# Fitting a helical minibinder to an Alistipes DUF4625 protein

The surface this binder covers is a largely hydrophobic patch of beta strands, edged by loops and a stretch near the target's N-terminus. The target is a DUF4625 domain-containing protein from Alistipes, and the binder is a three-helix chain of 79 residues. All structures and outcomes here come from computation, not experiment.

Target sequence: MKKLLIMAVAACCLAACNKELGPEYKVAPVISNVSCSPGLDDVHAGDDVRVTATVTSEYGFTGISILRALNDDETKVKEEGAWLSTNKTDTEKRYSGTIGKEKAGTKVTFQILAVSAYGVYTFSEVYEYTVQEETDPEPMPNPEAN

Starting binder: SDEELNALVIRIIIRFDRLVNRHLKHNPEIQKIVEKEFQELLREAKEDGDPEKLEKLFEEFVKHIKKLVEELEKEEEQQ

Co-folded model of the target and the binder:
Amino acid sequence: MKKLLIMAVAACCLAACNKELGPEYKVAPVISNVSCSPGLDDVHAGDDVRVTATVTSEYGFTGISILRALNDDETKVKEEGAWLSTNKTDTEKRYSGTIGKEKAGTKVTFQILAVSAYGVYTFSEVYEYTVQEETDPEPMPNPEAN
Amino acid sequence: SDEELNALVIRIIIRFDRLVNRHLKHNPEIQKIVEKEFQELLREAKEDGDPEKLEKLFEEFVKHIKKLVEELEKEEEQQ
Repeated sequence: MKKLLIMAVAACCLAACNKELGPEYKVAPVISNVSCSPGLDDVHAGDDVRVTATVTSEYGFTGISILRALNDDETKVKEEGAWLSTNKTDTEKRYSGTIGKEKAGTKVTFQILAVSAYGVYTFSEVYEYTVQEETDPEPMPNPEAN
Repeated sequence: SDEELNALVIRIIIRFDRLVNRHLKHNPEIQKIVEKEFQELLREAKEDGDPEKLEKLFEEFVKHIKKLVEELEKEEEQQ
């Protein structure tokens, strides 16, 4: 039963993939130089997190987004920071997107998703941070107080 | 519009990734096959440029995956 089911799925997909495809359908975007502000060990309640990356796609883009989850909860997955291409010939994007603020103690995990103009896609590695308590602005030192 | 289609493509990729991670992570050979089928769906959608057709094709694809998952779970329970 299990082998027959696997073979049936394989036969269906092989038939769909028997078309000879040009290179534009095989080349996935490349995500590099991922950086966050604030740094992922310094995120506090009230902070948005700006994520930047260099993304290349040899045959153009559909778009770039962030997929983030809260507290490893699969029901709390959200797309943020979407950039949608308006020019199918651009092959490089200095992506910038923002993950919204969360409560202190929240664990946030996220990936960057990049999609070529031909639907080939790449998920980055998973990044994570835990939101620390909000820091009040430090008051000016008062000699009488200390 | 191209913007509407592009946004839909991204959302559908996200929905697909979650479906695979939830149900097929323990079956990498099946996961690879299903991913190839999904890539073909996306290719056709980008060529057609029709968001409504893409949504319908994806919903049919999801039904196919869920049926496959049910059969896999039955076999695992019997082992």

At the start, binder helix 1 lies across the strands, helix 2 meets target Leu21, Tyr25 and Tyr121, and helix 3 touches the N-terminus. Every mutation is in the binder, and each design is compared with its parent, the best design so far.

## What do Ile10→Met, Phe38→Tyr and Arg43→Ala do?

Predicted affinity falls sharply. Met10 reaches more of the target's strands than isoleucine did, but the binder shifts, Tyr38 loses target Tyr121, and Ala43 gives up target Leu21. These losses may outweigh the gain, and the starting design stays.

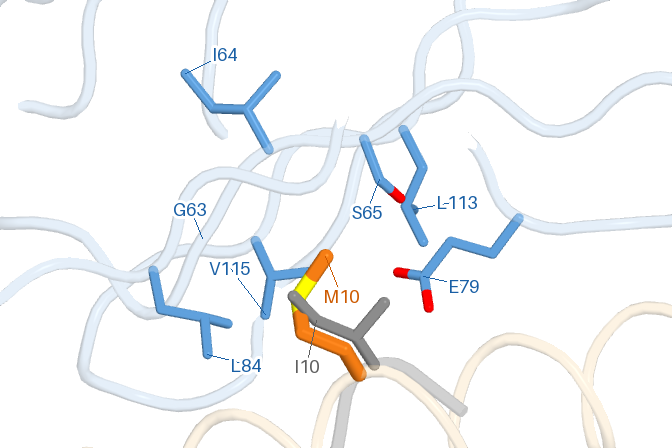
Ile10→Met near target Gly63, Leu113 and Val115, with the old side chain gray, the new one orange and target residues blue. Each close-up shows one of several predicted models, with close polar atoms joined by dashes; the text follows the consensus of the predictions, so the two can differ.

## How do Glu37→Ala, Gln39→Leu and His64→Lys fare?

They are expected to enhance affinity, and this design becomes the parent. In helix 2, Gln39 only grazed target Tyr121, whereas Leu39 nestles against target Leu21, Gly119 and Val120. The binder shifts, and its Asp17 gains a hydrogen bond to target Tyr121. Positions 37 and 64 make no lasting contact, so leucine in nonpolar surroundings is the likeliest cause, though it is not tested alone.

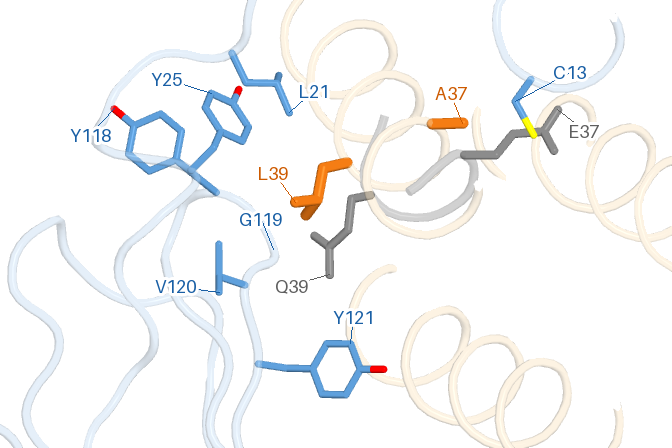
Gln39→Leu and Glu37→Ala with target Leu21, Gly119 and Val120.

## What follows from Glu3→Asn, Ile14→Val and Arg22→Met?

Predicted affinity hardly moves, so the parent stays. Along helix 1, Asn3 loosens contact with target Thr86, the shorter Val14 keeps target Leu67 but loses Glu79 and Leu113, and Met22 cannot form arginine's salt bridge with target Glu74. These contacts appear dispensable here.

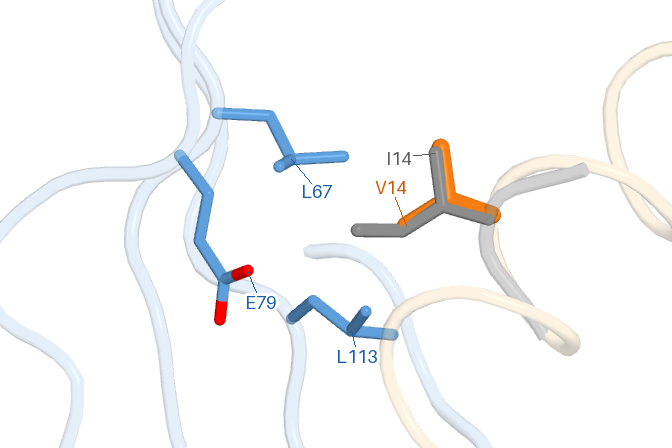
Ile14→Val with target Leu67, Glu79 and Leu113.

## What happens with Lys36→Leu, Leu39→Met and Glu71→Asp?

This design ranks worse. Met39 trades target Leu21 for Tyr25, and binder Glu40 and Arg43 lose Leu21 too, while Leu36 and Asp71 only skim the target. Flexible methionine may hold this patch less well than leucine.

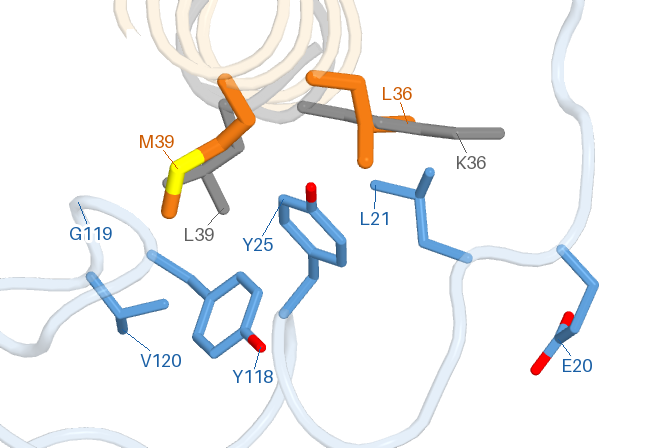
Leu39→Met and Lys36→Leu with target Leu21, Tyr25 and Val120.

## Where do Lys36→Glu, Arg43→Lys and Leu68→Ile lead?

Predicted binding is about the same, and the parent is kept. Lys43 retains target Tyr25 but loses Leu21 and arginine's hydrogen bond to the Lys19 backbone. Glu36 makes no contact, while Ile68 in helix 3 picks up target Ala10 and Leu14, possibly compensating.

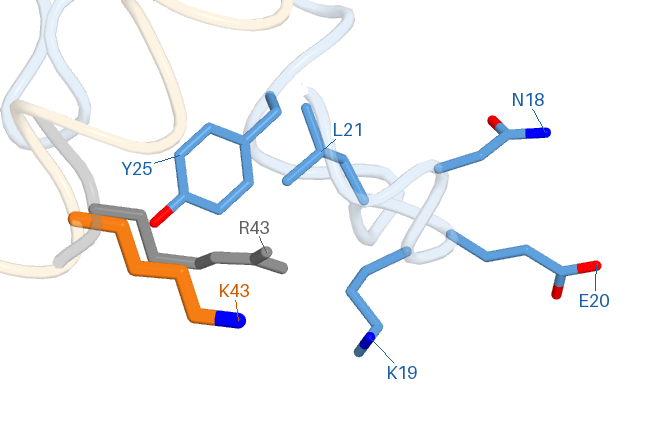
Arg43→Lys with target Lys19, Leu21 and Tyr25.

## What do Ile10→Met, Ile13→Ala, Phe38→Tyr and Glu75→Ala bring?

Predicted affinity rises, and all four mutations are carried forward. Ile10 touched target Thr62 and Gly63; the longer Met10 adds Ile64, Leu113 and Val115. Ala13 withdraws from the last two while keeping target Tyr121, which Tyr38 now also meets. Ala75 makes no contact.

Met10 and Tyr38 also appeared in the first design, so context matters. A small residue at 13 may leave room for methionine, but Leu39 and Arg43 also distinguish this design from that one.

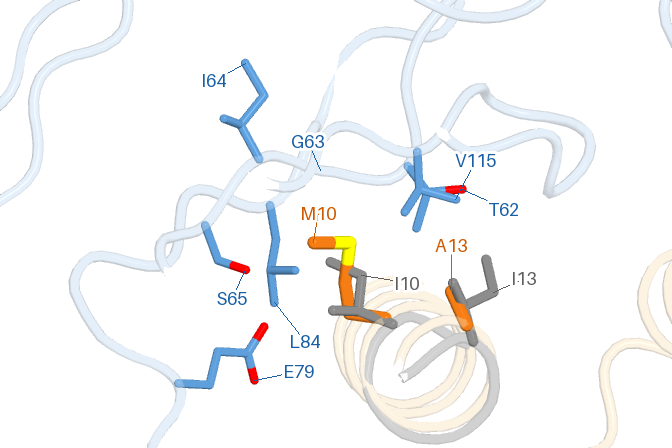
Ile10→Met and Ile13→Ala with target Thr62, Gly63, Ile64 and Val115.

## How do Val20→Ala, Arg22→Lys, Glu40→Lys and Glu71→Leu compare?

The ranking is essentially unchanged, and the parent stays. Lys22 drops the salt bridge to target Glu74. Lys40 keeps glutamate's contact with target Leu21 and hydrogen-bonds to the Cys17 backbone, suggesting that position 40 needs no negative charge. Ala20 and Leu71 make little or no contact.

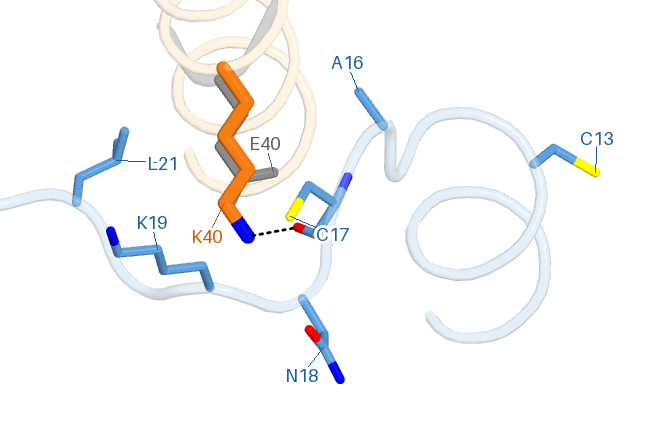
Glu40→Lys with target Cys17 and Leu21.

## What comes of Glu3→Trp, Arg22→His and Leu39→Ala?

They are predicted to weaken binding. Trp3 rests more fully on target Leu84, and His22 only brushes target Glu74. Ala39 loses target Val120 and scarcely reaches Leu21 and Tyr25. Since the salt bridge has been lost harmlessly before, the missing leucine is the stronger suspect.

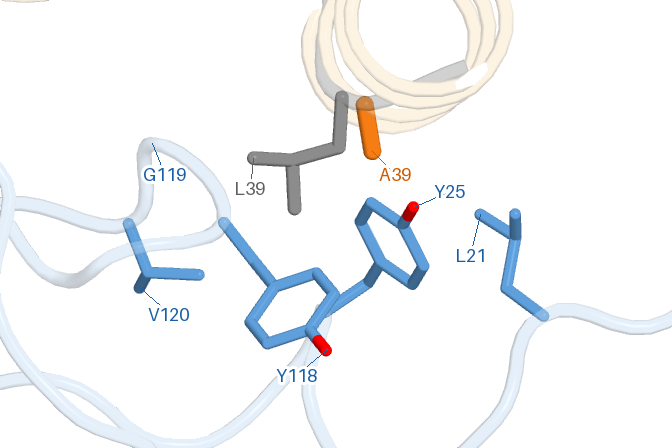
Leu39→Ala with target Leu21, Tyr25 and Val120.

## What is the effect of Met10→Thr, Phe16→Trp and Leu39→Ile?

Predicted affinity is much lower. Short, polar Thr10 only skims the strands that methionine covered. Ile39, branched closer to the backbone, keeps target Tyr25 but loses Leu21 and Val120. Trp16 still meets target Tyr121, though binder Tyr38 no longer does. Loosening two hydrophobic patches together probably explains the drop.

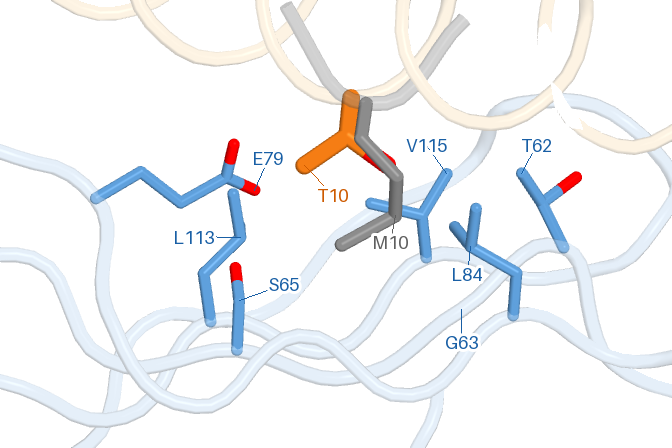
Met10→Thr with target Thr62, Leu113 and Val115.

## How do Arg11→Lys, Phe16→Trp, Glu40→Pro and Gln78→Pro turn out?

They are expected to reduce affinity. Trp16 has a weaker hold on target Tyr121 than phenylalanine had, Lys11 loses a faint contact with target Glu79, and Pro78 makes none. Pro40 keeps target Cys17 and Leu21 and adds Ala16, but proline lacks a backbone NH and may strain helix 2.

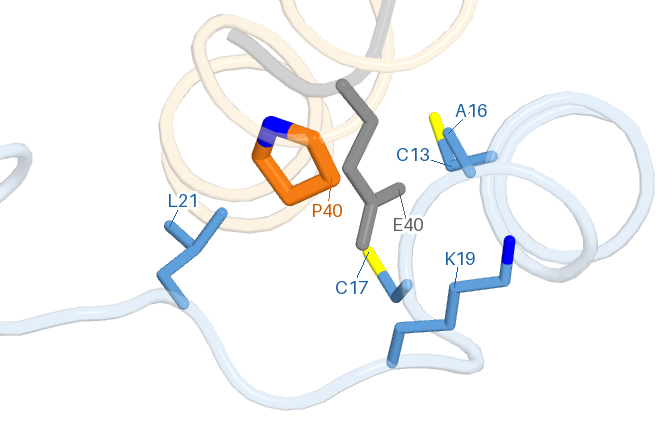
Glu40→Pro with target Ala16, Cys17 and Leu21.

## What do Arg22→Gln, Ala37→Ser and Leu68→Val change?

Predicted affinity holds level, leaving the parent in place. Gln22 gives up the salt bridge to target Glu74, again without evident cost. Ser37 newly grazes target Leu14 and Val68 meets target Ala10, with no clear benefit.

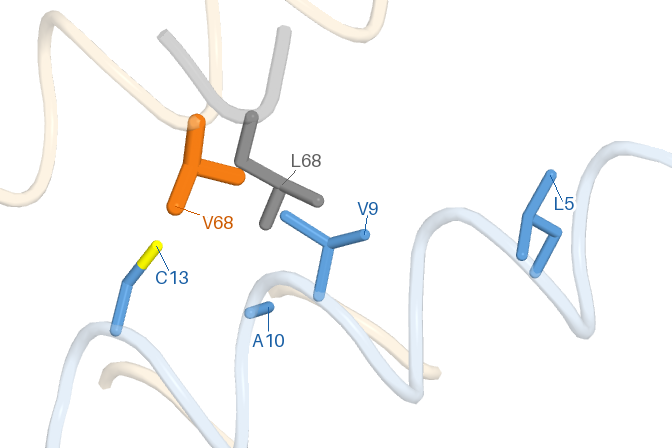
Leu68→Val with target Val9, Ala10 and Cys13.

## What results from Arg18→Trp, Glu40→Gln, Arg43→Phe and Ala75→Gln?

Predicted affinity falls. Phe43 covers the same target residues as arginine but cannot hydrogen-bond to the backbone of Lys19 and Glu20. Gln40 supplies a bond to Lys19, while Trp18 and Gln75 make little or no contact. Binder Leu39 also loses target Leu21, which may matter more, since an earlier design tolerated lysine at 43 without backbone bonding.

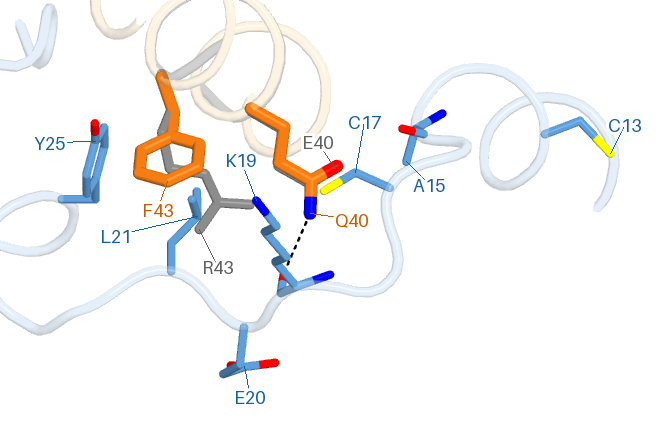
Arg43→Phe and Glu40→Gln with target Lys19, Glu20 and Leu21.

## How do Arg11→His, Glu40→Ile and Glu71→Val perform?

The design ranks about level with the parent, which is retained. Ile40 keeps target Leu21 and exchanges Cys17 for Ala16 and Lys19. Val71 gains target Ile6, and His11 leaves target Glu79. Extra nonpolar contact at these edges seems to add little.

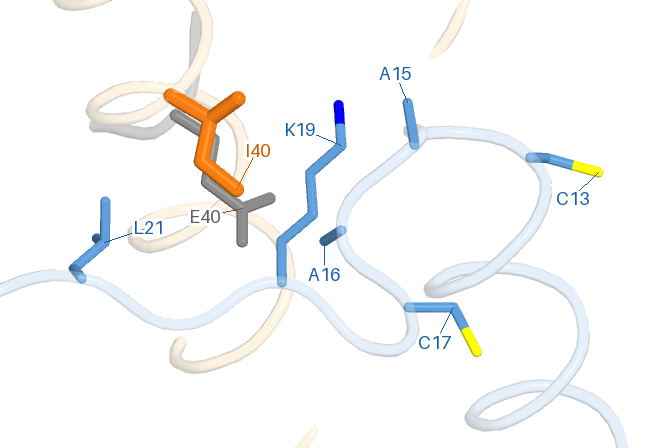
Glu40→Ile with target Ala16, Lys19 and Leu21.

## What happens with Met10→Leu, Tyr38→Val, Glu40→Ser and Glu71→Tyr?

These mutations are expected to reduce affinity greatly. Leu10 keeps target Gly63, Leu113 and Val115 and gains Leu84, but loses Thr62 and Ile64. Val38 no longer reaches target Tyr121, and Ser40 and Tyr71 touch the target only lightly. Side-chain reach may matter at 10 and 38, since both replacements are still hydrophobic.

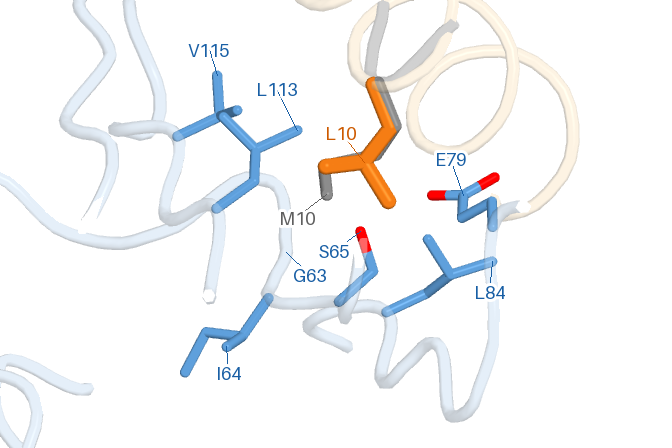
Met10→Leu with target Ile64, Leu84, Leu113 and Val115.

## Where do Arg18→His, Glu29→Asp, Lys36→Pro and Leu39→Arg lead?

The design ranks far worse. Arg39 brings charge into a nonpolar patch, keeping target Val120 but losing Leu21 and Tyr25. Pro36 may distort helix 2, whose Tyr38 and Glu40 lose target Tyr121 and Leu21, respectively. His18 and Asp29 make little or no contact.

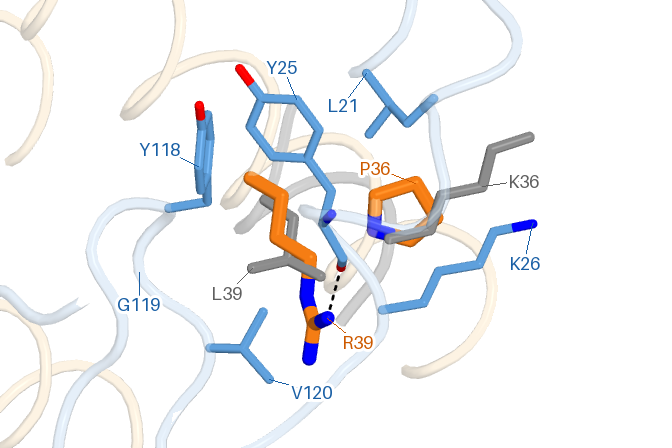
Leu39→Arg and Lys36→Pro with target Leu21, Tyr25 and Val120.

## What do Val9→Leu, Ala13→Trp, Leu39→Asn and Leu72→Ile do?

Predicted affinity drops steeply. The binder cannot be placed reliably, so its new contacts are unknown. In the parent, Val9 meets target Thr62, Ala13 lies against target Tyr121, and Leu72 makes no contact. Tryptophan may crowd position 13, and polar asparagine probably suits Leu39's site poorly.

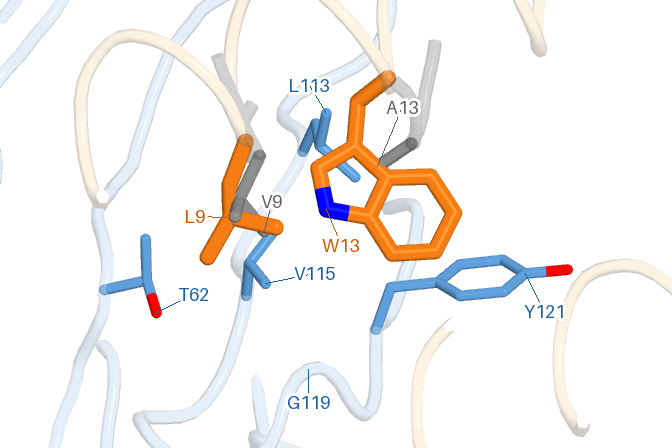
Ala13→Trp and Val9→Leu with target Thr62, Val115 and Tyr121.

## How do Phe16→Glu, Arg18→Asn, Glu40→Gln and Gln78→His fare?

Predicted affinity is lower. Glu16 replaces phenylalanine's nonpolar contact with target Tyr121 by a hydrogen bond, perhaps a poor exchange. Gln40 keeps target Leu21 but loses Cys17, and neither Asn18 nor His78 makes lasting contact.

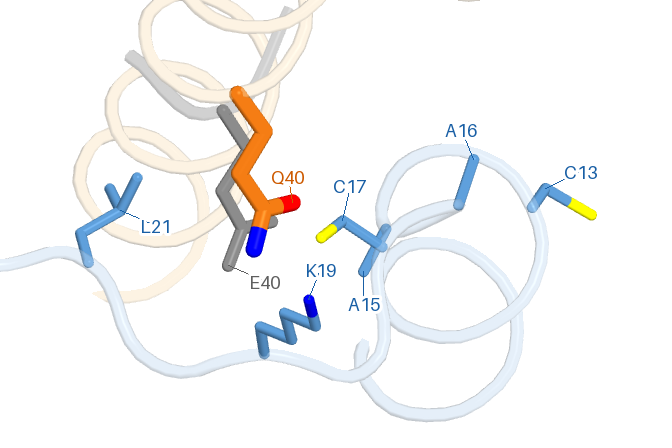
Glu40→Gln with target Cys17 and Leu21.

## What follows from Asp17→Ala, Leu39→Met and Arg43→Trp?

They are predicted to weaken binding substantially. Ala17 still touches target Tyr121 and Phe123 but cannot form aspartate's hydrogen bond to the tyrosine. Trp43 keeps arginine's neighbors without its backbone hydrogen bonds, and Met39 only brushes leucine's former partners. Any of these losses could contribute.

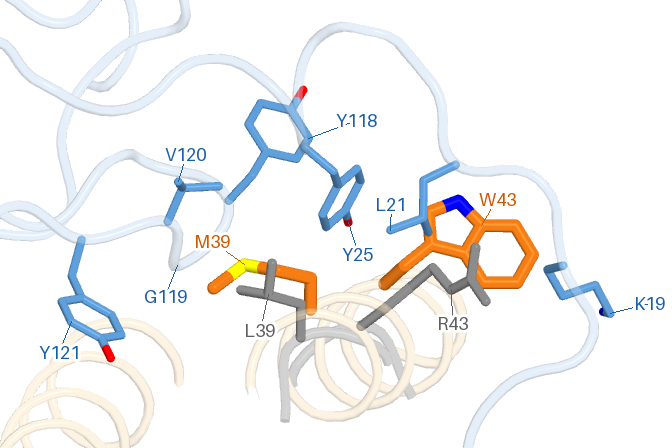
Arg43→Trp and Leu39→Met with target Lys19, Leu21, Tyr25 and Val120.

## What comes of Ile30→Met, Leu42→Ala, Leu68→Tyr and Leu72→Phe?

Predicted affinity is far lower. Met30, Tyr68 and Phe72 all gain contacts along the target's N-terminal stretch. Ala42, however, loses target Gly119, and neighboring Leu39 loses target Tyr25. The peripheral gains apparently cannot offset this loosening, and the mutations may also disturb the binder's own core.

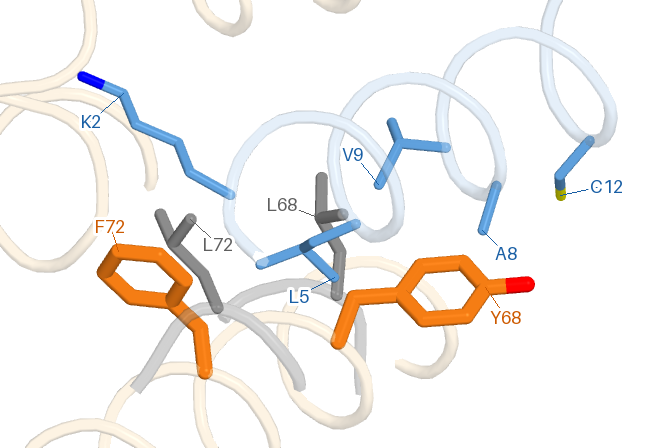
Leu68→Tyr and Leu72→Phe with target Lys2, Leu5, Val9 and Cys12.

## The best design

The best design carries Glu37→Ala, Gln39→Leu and His64→Lys, together with Ile10→Met, Ile13→Ala, Phe38→Tyr and Glu75→Ala. Its predicted affinity is higher than the starting binder's, and its interface is modelled with confidence.

Final binder: SDEELNALVMRIAIRFDRLVNRHLKHNPEIQKIVEKAYLELLREAKEDGDPEKLEKLFEEFVKKIKKLVEELEKAEEQQ

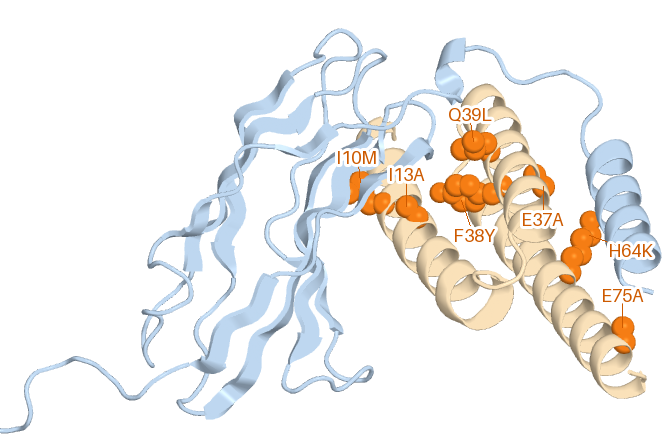
The final complex, with the target pale blue, the binder pale orange and side chains that differ from the start as orange spheres.

## What this target wants from a binder

Because mutations always came in groups, individual preferences are inferences. The predictions favor two hydrophobic anchors: long, unbranched Met10 across target Thr62, Gly63, Ile64, Leu113 and Val115, paired with a small Ala13; and Leu39 against target Leu21, Tyr25 and Val120. Every design that replaces an established Met10 or Leu39 ranks worse.

Around target Tyr121, they favor aromatic Phe16 and Tyr38 and hydrogen-bonding Asp17, with Leu42 covering nearby target Gly119. At binder position 43, long, basic side chains fare better than aromatic ones.

The Arg22 salt bridge appears optional, position 40 accepts lysine or isoleucine, and added helix 3 contacts bring no clear predicted gain. The predictions argue against small, polar or differently shaped anchors, great bulk at position 13, and proline within helix 2.